Antibody Fv variants at the surface of SpoVG

The target is the SpoVG protein from Brucesealvirus, represented by this sequence: MNITSVRVGIIPNPKNSIVGMATIEIDKCLVLSSMKIVEGKNGLFVSMPSMKGKDKEGKDGYRDVFYFMDKSKIDKLNEVIIAEYIKKSGESMEPVSDGDIPF

The starting binder is an antibody Fv with these variable domains: VH: QVQLVQSGAEVKKPGSSVKVSCKASGYKFSMSQIHWVRQAPGQGLEWMGIISVRLKRIYYNQRFKGRVTITADESTSTAYMELSSLRSEDTAVYYCARTDLYLGAAAYWGQGTLVTVSS VL: DIVMTQTPLSLSVTPGQPASISCRSSQSLLDSLGDTFLHWYLQKPGQSPQLLIYKVSNRYSGVPDRFSGSGSGTDFTLKISRVEAEDVGVYYCMQGTKTPDTFGQGTKLEIK

Structure prediction before any mutation:
């Protein structure tokens, strides 16, 4: 499994822990979208999109729309998405960055 | 390169307060998570709390219950830790440390600030 | 609070010999997402702590490969395959999985 493209959207003034959104392309044939980039106490992680429905125990809750069964694949996905988020976030999101800011 | 520079050493009397500053550079300050950790002389490390600058979310170690206030000023790229009602056992080196958001660990540490509480 | 217990608290090692430091937590450090926020720090004499190993087994940038971390759940180990003079200092394990973050007592490593 090869991640062949990554796109990240930054939420400039987040009102909750969701600080970005991500879309990836796998093997030039599959696009996975609507992943959330979340800031937790221990840095960033990627959350899968979810829908209301029955959980694995049959109770009301949320169920991931898709998921990876292997922790190593989840870790690789997190690595690629979070690296792109940090890179892109290094750019100013505010159009007015006055001359008081050192370049 | 990420750098954290802390304010200088302080000598305080019991019952007073101290406010230690931690000026960050080399990365976008709004994306900072800043820990505060102290070390009494000859002792181990003790976690005091963490602030997420962007989310304005602070987690305190309840051991300090109400004596610690952690803040951040985005305009000066500076985090602060204020410890009130000082006691002699608060004599310690106080460190700030920044989480590497990719690694999930405090990877960048300030030089430490010695606070001495004596009568 | 999660208690982190290090053994030994002091270690005297001949240069070139291996060293091993154990860290046990009072609760599992595995979170609901499958991550374990167990880190190792070295504090050299007169210096700030420096990150060695993050999330159990990952070497931080610039850390020599003679350092390795392992473990899961509640039991963790830092190994140094060949101790060098520059490795002296106090080693701390630390967990970030549950608030408040907590450190082990420290293990002082000396060269004999």
């Amino acid at each position: 499994m090869n991640i062949t493209s990554v796109r990240v959207g930054i939420i400039p003034n987040p009102k909750n822990s969701i600080v970005g959104m991500a879309t990836i392309e796998i093997d030039k044939c599959l696009v996975l979208s609507s992943m959330k980039i979340v800031e937790g106490k221990n840095g960033l992680f990627v959350s899968m999109p979810s829908m209301k429905g029955k959980d694995k125990e049959g109770k009301d809750g949320y169920r991931d729309v898709f998921y990876f069964m292997d922790k190593s694949k989840i870790d690789k996905l997190n690595e690629v998405i979070i690296a792109e988020y940090i890179k892109k976030s290094g750019e100013s999101m505010e159009p007015v960055s006055d001359g008081d800011i050192p370049f | 390169q990420v750098q954290l520079v802390q304010s200088g050493a302080e000598v305080k009397k019991p019952g007073s307060s101290v406010k230690v500053s931690c000026k960050a550079s080399g990365y976008k300050f709004s994306m900072s998570q800043i820990h505060w950790v102290r070390q009494a002389p000859g002792q181990g490390l003790e976690w005091m709390g963490i602030i997420s600058v962007r989310l304005k979310r602070i987690y305190y170690n309840q051991r300090f219950k109400g004596r610690v206030t952690i803040t951040a000023d985005e305009s000066t790229s500076t985090a602060y830790m204020e410890l009130s009602s000082l006691r002699s056992e608060d004599t310690a080196v106080y460190y700030c440390a920044r989480t590497d958001l990719y690694l999930g660990a405090a990877a960048y540490w300030g030089q430490g600030t010695l606070v001495t509480v004596s009568s | 609070d999660i208690v982190m217990t290090q053994t030994p608290l002091s270690l005297s090692v001949t240069p070139g010999q291996p060293a091993s430091i154990s860290c046990r937590s009072s609760q599992s450090l595995l979170d609901s997402l499958g991550d374990t926020f167990l880190h190792w720090y070295l504090q050299k004499p007169g210096q700030s702590p420096q990150l060695l190993i993050y999330k159990v087994s990952n070497r931080y940038s610039g850390v020599p490969d003679r350092f390795s971390g392992s473990g899961s759940g509640t039991d963790f180990t830092l190994k140094i395959s060949r101790v060098e003079a520059e490795d002296v200092g106090v080693y701390y394990c630390m967990q970030g999985t549950k608030t408040p973050d907590t450190f082990g007592q420290g293990t002082k490593l000396e060269i004999k």

The site centres on the target segment from E39 to F45, where a loop of G40, K41, N42 and G43 joins two strands. Nearby lie P14, N16, S17 and V19, and a helical surface that includes K71, D75, E79, I82, Y85, I86 and S89. Binder residues always carry the prefix VH or VL, and residues without a prefix belong to the target. Numbering is sequential along each chain and follows no antibody scheme.

In the starting complex, CDR-H1, CDR-H2 and CDR-L3 make polar contacts along the central segment, CDR-H3 reaches both L44 and the helical surface, and CDR-L1 meets N42, F45 and K71. All structures here are computer models, and every effect on binding is predicted from them rather than measured. Each round compares one mutation with the baseline, the best design up to that point.

Round 1 introduces VL T99I, and predicted binding is stronger. The threonine in CDR-L3 only grazes K41, whereas isoleucine packs against it. Lysine has a long hydrocarbon stem beneath its charged tip, and a larger, nonpolar neighbour probably covers that stem better. The mutation enters the baseline.

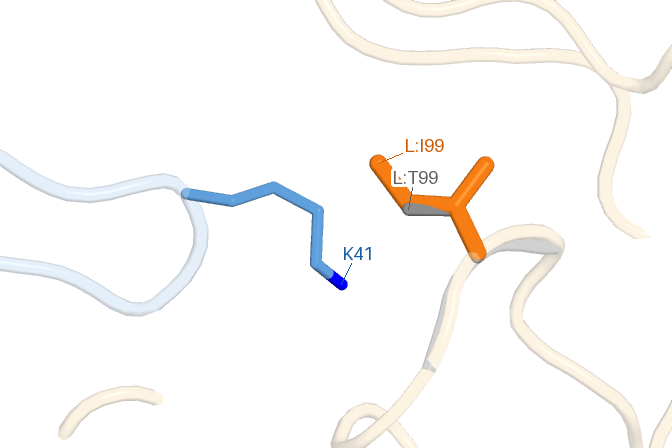
VL T99I beside K41, with the old side chain in gray, the new one in orange and the target in blue. Only one of the repeated predictions is pictured each time, with dashes for its possible hydrogen bonds; a bond that most other predictions lack is treated as absent in the text.

In round 2, VL L33R also strengthens predicted binding. The leucine in CDR-L1 rests against F45, and arginine keeps this contact while adding a hydrogen bond to the backbone of V46. Its long stem can stand in for leucine while its polar end reaches the main chain, a plausible source of the gain. VL R33 is carried forward with VL I99.

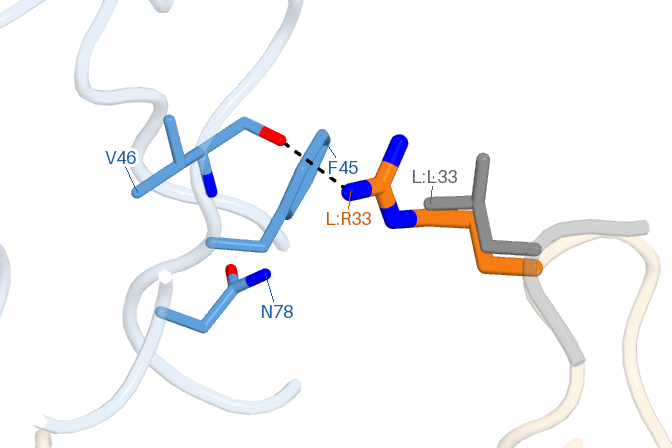
VL L33R with target residues F45, V46 and N78.

Round 3, VH K28T, leaves predicted binding about the same. The lysine in CDR-H1 donates a hydrogen bond to the backbone of S89, while the shorter threonine gives this up and makes only marginal contact with E91. The bond seems to contribute little, and the baseline keeps lysine.

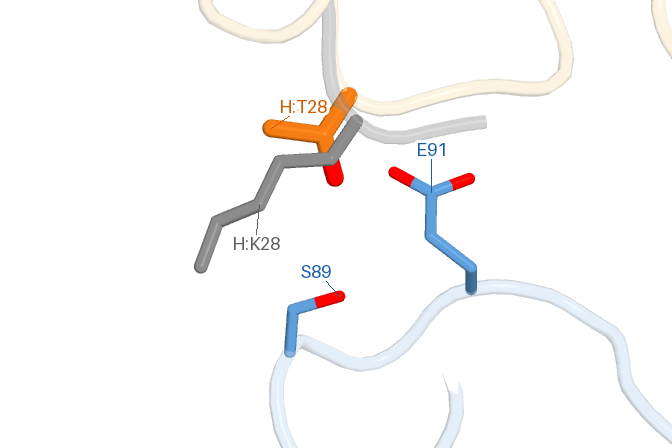
VH K28T near target residues S89 and E91.

With VH Y102L in round 4, predicted binding is stronger. In the baseline, this CDR-H3 tyrosine lies against E79 and I82 on the helical surface, and leucine touches the same residues. The contacts therefore do not explain the gain, although a smaller aliphatic group may fit here more easily than a rigid ring. VH L102 joins the baseline.

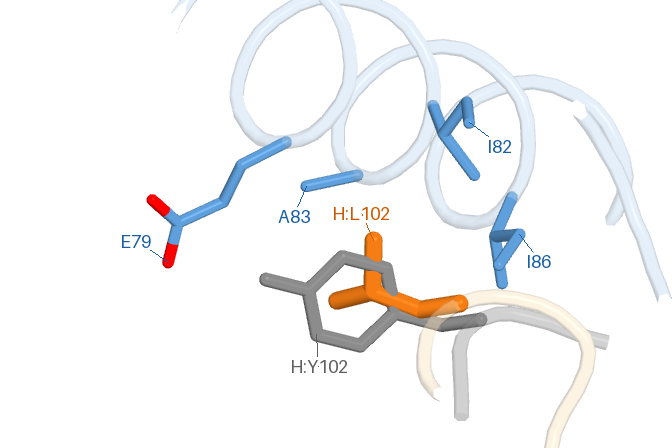
VH Y102L with target residues E79, I82, A83 and I86.

Round 5 tests VL F37H, with no appreciable change in predicted binding. Histidine sits against N42 as the CDR-L1 phenylalanine does, suggesting that a smaller, more polar ring can serve as well. Elsewhere, the hydrogen bond from VH K28 to S89 disappears. The mutation is not retained.

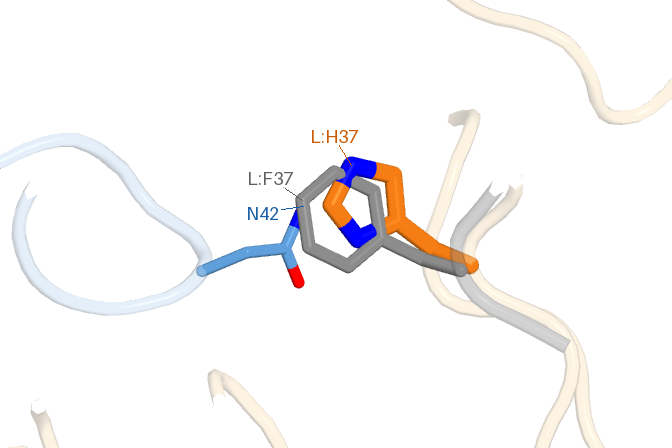
VL F37H beside target residue N42.

Predicted binding also holds steady with VH R57N in round 6. The CDR-H2 arginine forms a hydrogen bond with S17, whereas asparagine has no persistent contact with the target. Water can often replace such a polar partner, which may be why the bond is dispensable. Arginine stays in the baseline.

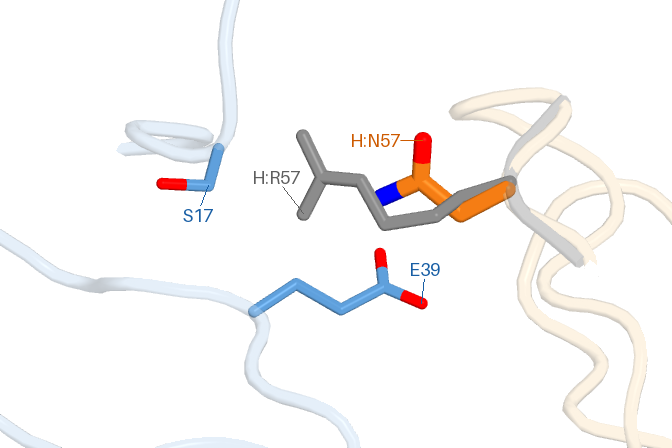
VH R57N with target residues S17 and E39.

In round 7, VL F37Y is predicted to bind about as well as the baseline. Tyrosine preserves the packing against N42, and VH L55 picks up a contact with P14. Phenylalanine, histidine and tyrosine thus perform alike, perhaps because each presents a flat face to the asparagine. Phenylalanine is kept.

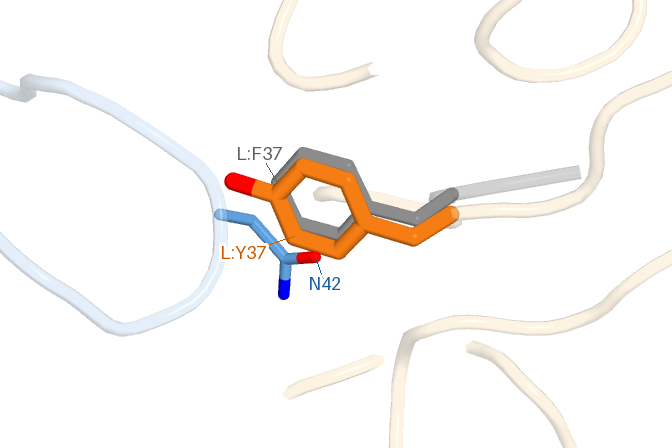
VL F37Y next to target residue N42.

Round 8 brings VL G34Q, and predicted binding is essentially unchanged. The CDR-L1 glycine hardly reaches K71, while glutamine is long enough to lie against it. Any benefit may be offset by the cost of ordering flexible side chains, and the baseline retains glycine.

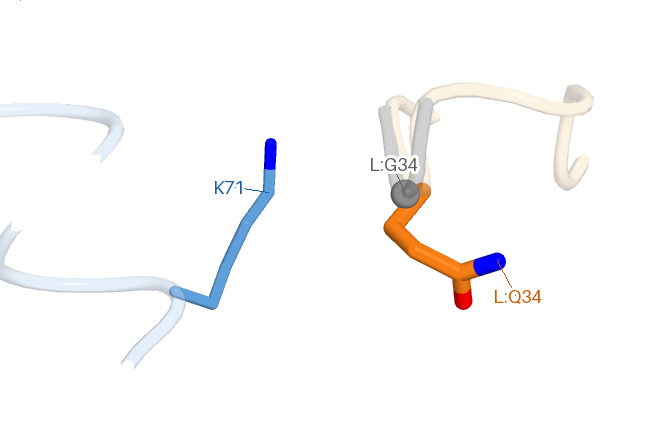
VL G34Q beside target residue K71.

VH L55K, in round 9, makes little difference to predicted binding. The CDR-H2 leucine packs against S17 and E39. Lysine still rests on E39 and forms hydrogen bonds with its backbone and with S17. Around it, VH R54 gains a bond to the N16 backbone but loses that to Y85, VH I50 loses its packing against K41, and VH K28 its bond to S89. These gains and losses appear to cancel, and the mutation is set aside.

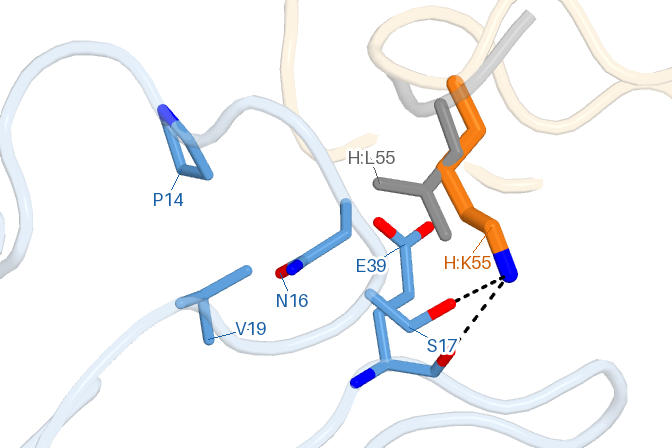
VH L55K among target residues P14, N16, S17, V19 and E39.

Round 10 substitutes VL G96S, and predicted binding stays level. The CDR-L3 glycine uses its backbone to form hydrogen bonds with K41 and N42. Serine preserves these and adds a side-chain bond to N42, which may only repay the cost of taking its hydroxyl out of water. The baseline is unaltered.

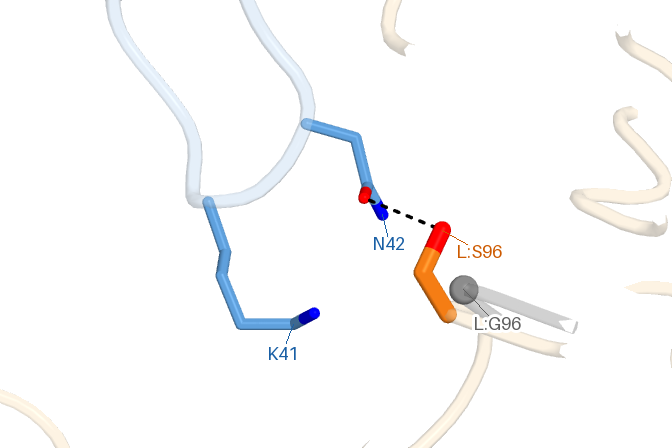
VL G96S with target residues K41 and N42.

For VL I99L in round 11, predicted binding is neither stronger nor weaker. Leucine covers K41 as isoleucine does, while elsewhere VH R98 gains a salt bridge with E91 and VH K28 loses its bond to S89. Together with round 1, this suggests that nonpolar bulk matters more here than the position of the branch. Isoleucine remains.

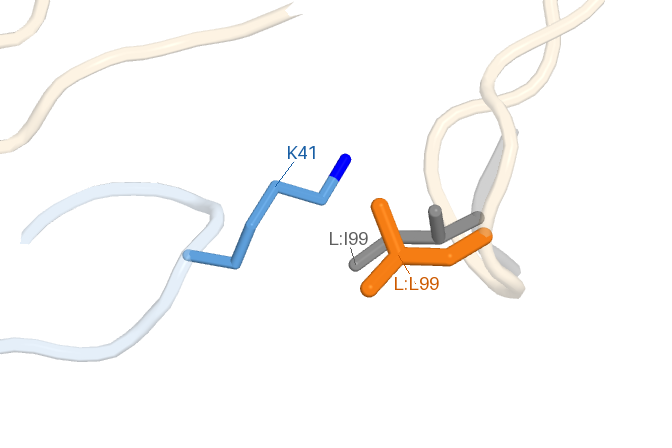
VL I99L beside target residue K41.

Round 12, VH S52F, gives much the same predicted binding as the baseline. The CDR-H2 serine forms a hydrogen bond with E39, which phenylalanine exchanges for packing against K41. The contacts of VH I50 with K41, VH L55 with S17 and VH K28 with S89 are also lost. The ring seems to replace existing interactions without adding to their overall effect, and it is not adopted.

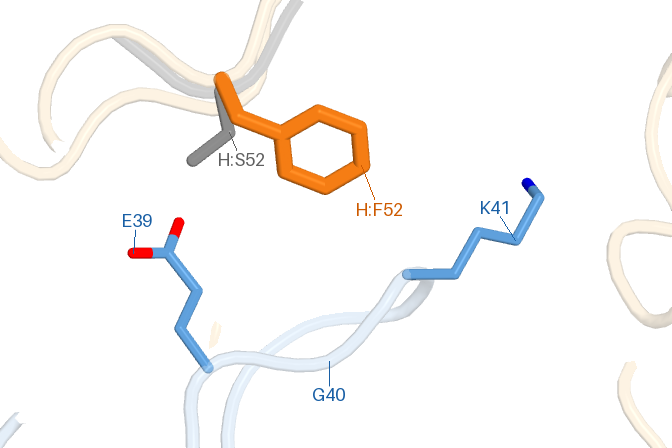
VH S52F with target residues E39, G40 and K41.

In round 13, VH R54M has no clear effect on predicted binding. The CDR-H2 arginine lies against P14 and V19, forms a salt bridge with E39 and makes a hydrogen bond to Y85. Methionine keeps only the packing against P14 and V19. This nonpolar contact may be the useful part of the interaction, with the polar bonds roughly balancing the cost of desolvating a charge. The baseline keeps arginine.

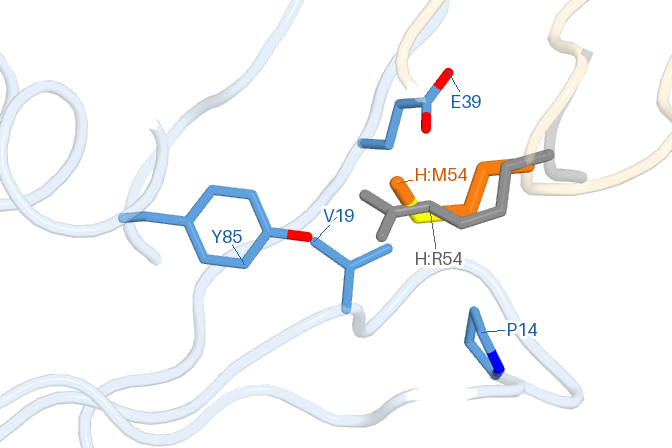
VH R54M with target residues P14, V19, E39 and Y85.

Predicted binding is again comparable with VH I50Q in round 14. Like the CDR-H2 isoleucine, glutamine packs against K41, and it adds hydrogen bonds to that residue's backbone and side chain. As in round 10, the new bonds may simply replace those the polar group would make with water. The mutation is not carried forward.

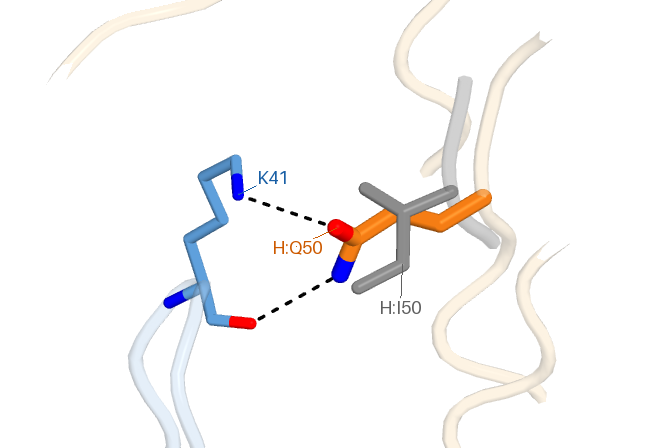
VH I50Q next to target residue K41.

Round 15 tests VL G96L, which roughly matches the baseline in predicted binding. Leucine keeps the backbone hydrogen bond to N42 and packs against that residue, but the bond to K41 is lost, as is that between VH K28 and S89. The position evidently has room for a side chain, whose packing may compensate for the losses. Glycine is retained.

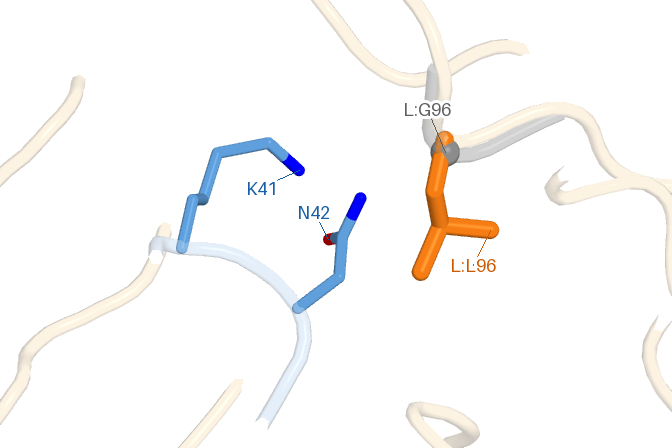
VL G96L beside target residues K41 and N42.

With VH G104N in round 16, predicted binding remains about where it is. The CDR-H3 glycine only brushes N42, whereas asparagine rests against it and forms hydrogen bonds with the backbones of N42 and L44. The richer contacts bring no evident advantage, possibly because burying the amide has its own cost. The baseline stands.

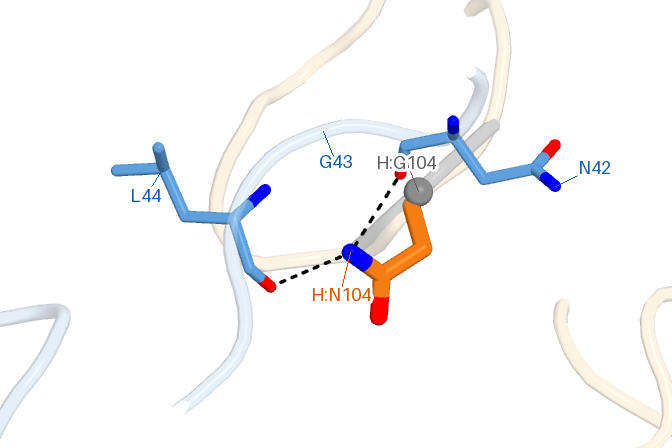
VH G104N with target residues N42, G43 and L44.

Round 17 introduces VH L101D, and predicted binding is weaker. The CDR-H3 leucine packs against G43 and L44 and shares a main-chain hydrogen bond with L44. Aspartate keeps only the packing against L44. Elsewhere, VH Q33 gains packing with E39 and VH R54 loses its bond to Y85, a loss tolerated in rounds 9 and 13. The likelier causes are therefore local: a carboxylate now sits against a nonpolar residue, and the backbone pairing is gone. Leucine stays.

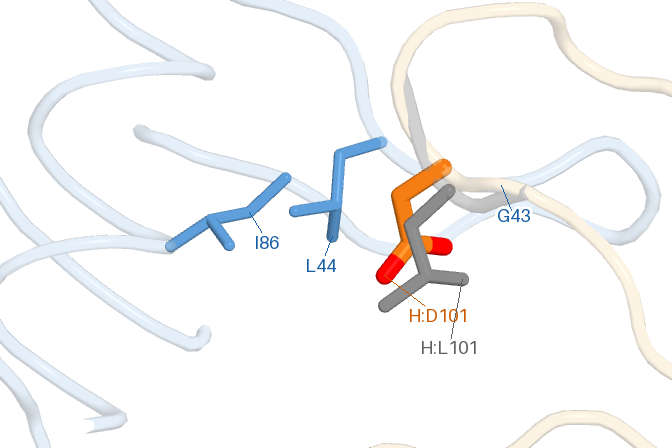
VH L101D with target residues G43, L44 and I86.

The best design of the series is VL T99I + VL L33R + VH Y102L, whose predicted binding is far stronger than that of the starting Fv and whose interface is modelled with confidence. Its sequences are: VH: QVQLVQSGAEVKKPGSSVKVSCKASGYKFSMSQIHWVRQAPGQGLEWMGIISVRLKRIYYNQRFKGRVTITADESTSTAYMELSSLRSEDTAVYYCARTDLLLGAAAYWGQGTLVTVSS VL: DIVMTQTPLSLSVTPGQPASISCRSSQSLLDSRGDTFLHWYLQKPGQSPQLLIYKVSNRYSGVPDRFSGSGSGTDFTLKISRVEAEDVGVYYCMQGTKIPDTFGQGTKLEIK

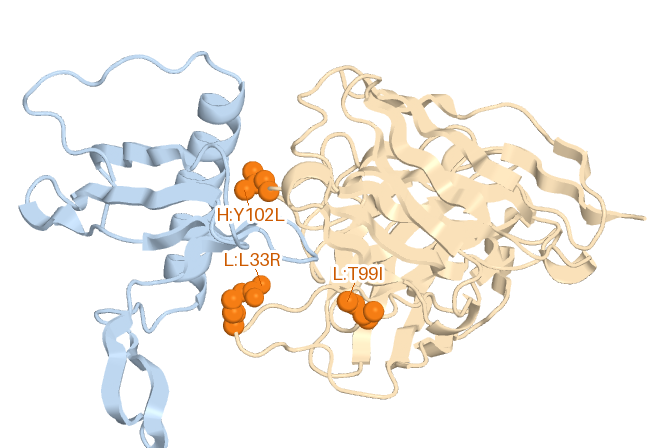
The whole final complex, with the target in pale blue, the binder in pale orange and the side chains that differ from the start as orange spheres.

Against this target, the predictions favor aliphatic side chains along the central segment and the adjoining helical surface: isoleucine or leucine at VL 99 against K41, leucine at VH 101 against G43 and L44, and leucine in preference to tyrosine at VH 102 against E79 and I82. At VL 33 they favor arginine over leucine beside F45. Its bond to V46 is absent from the final model, so the reason for that preference remains uncertain.

Around these positions, VH Q33 forms hydrogen bonds with E39 and the backbones of G40 and G43, VH Y59 lies against K41, and VH M31 covers Y85, I86 and S89. VL D101 forms a salt bridge with K41, as VL D35 does with K71 despite the nearby like charge of D75. None of these binder residues is varied, so their individual importance is untested. The predictions accept any of the tested rings at VL 37 and either arginine or methionine at VH 54, and they tolerate the substitutions made at VH 28, VH 52 and VH 57.

Extra hydrogen bonds from VH 50, VH 55, VH 104 or VL 96 bring no predicted gain, so a new polar contact should not be taken as an improvement in itself. The change to avoid is aspartate at VH 101, where the predictions favor a nonpolar side chain and an intact backbone pairing with L44.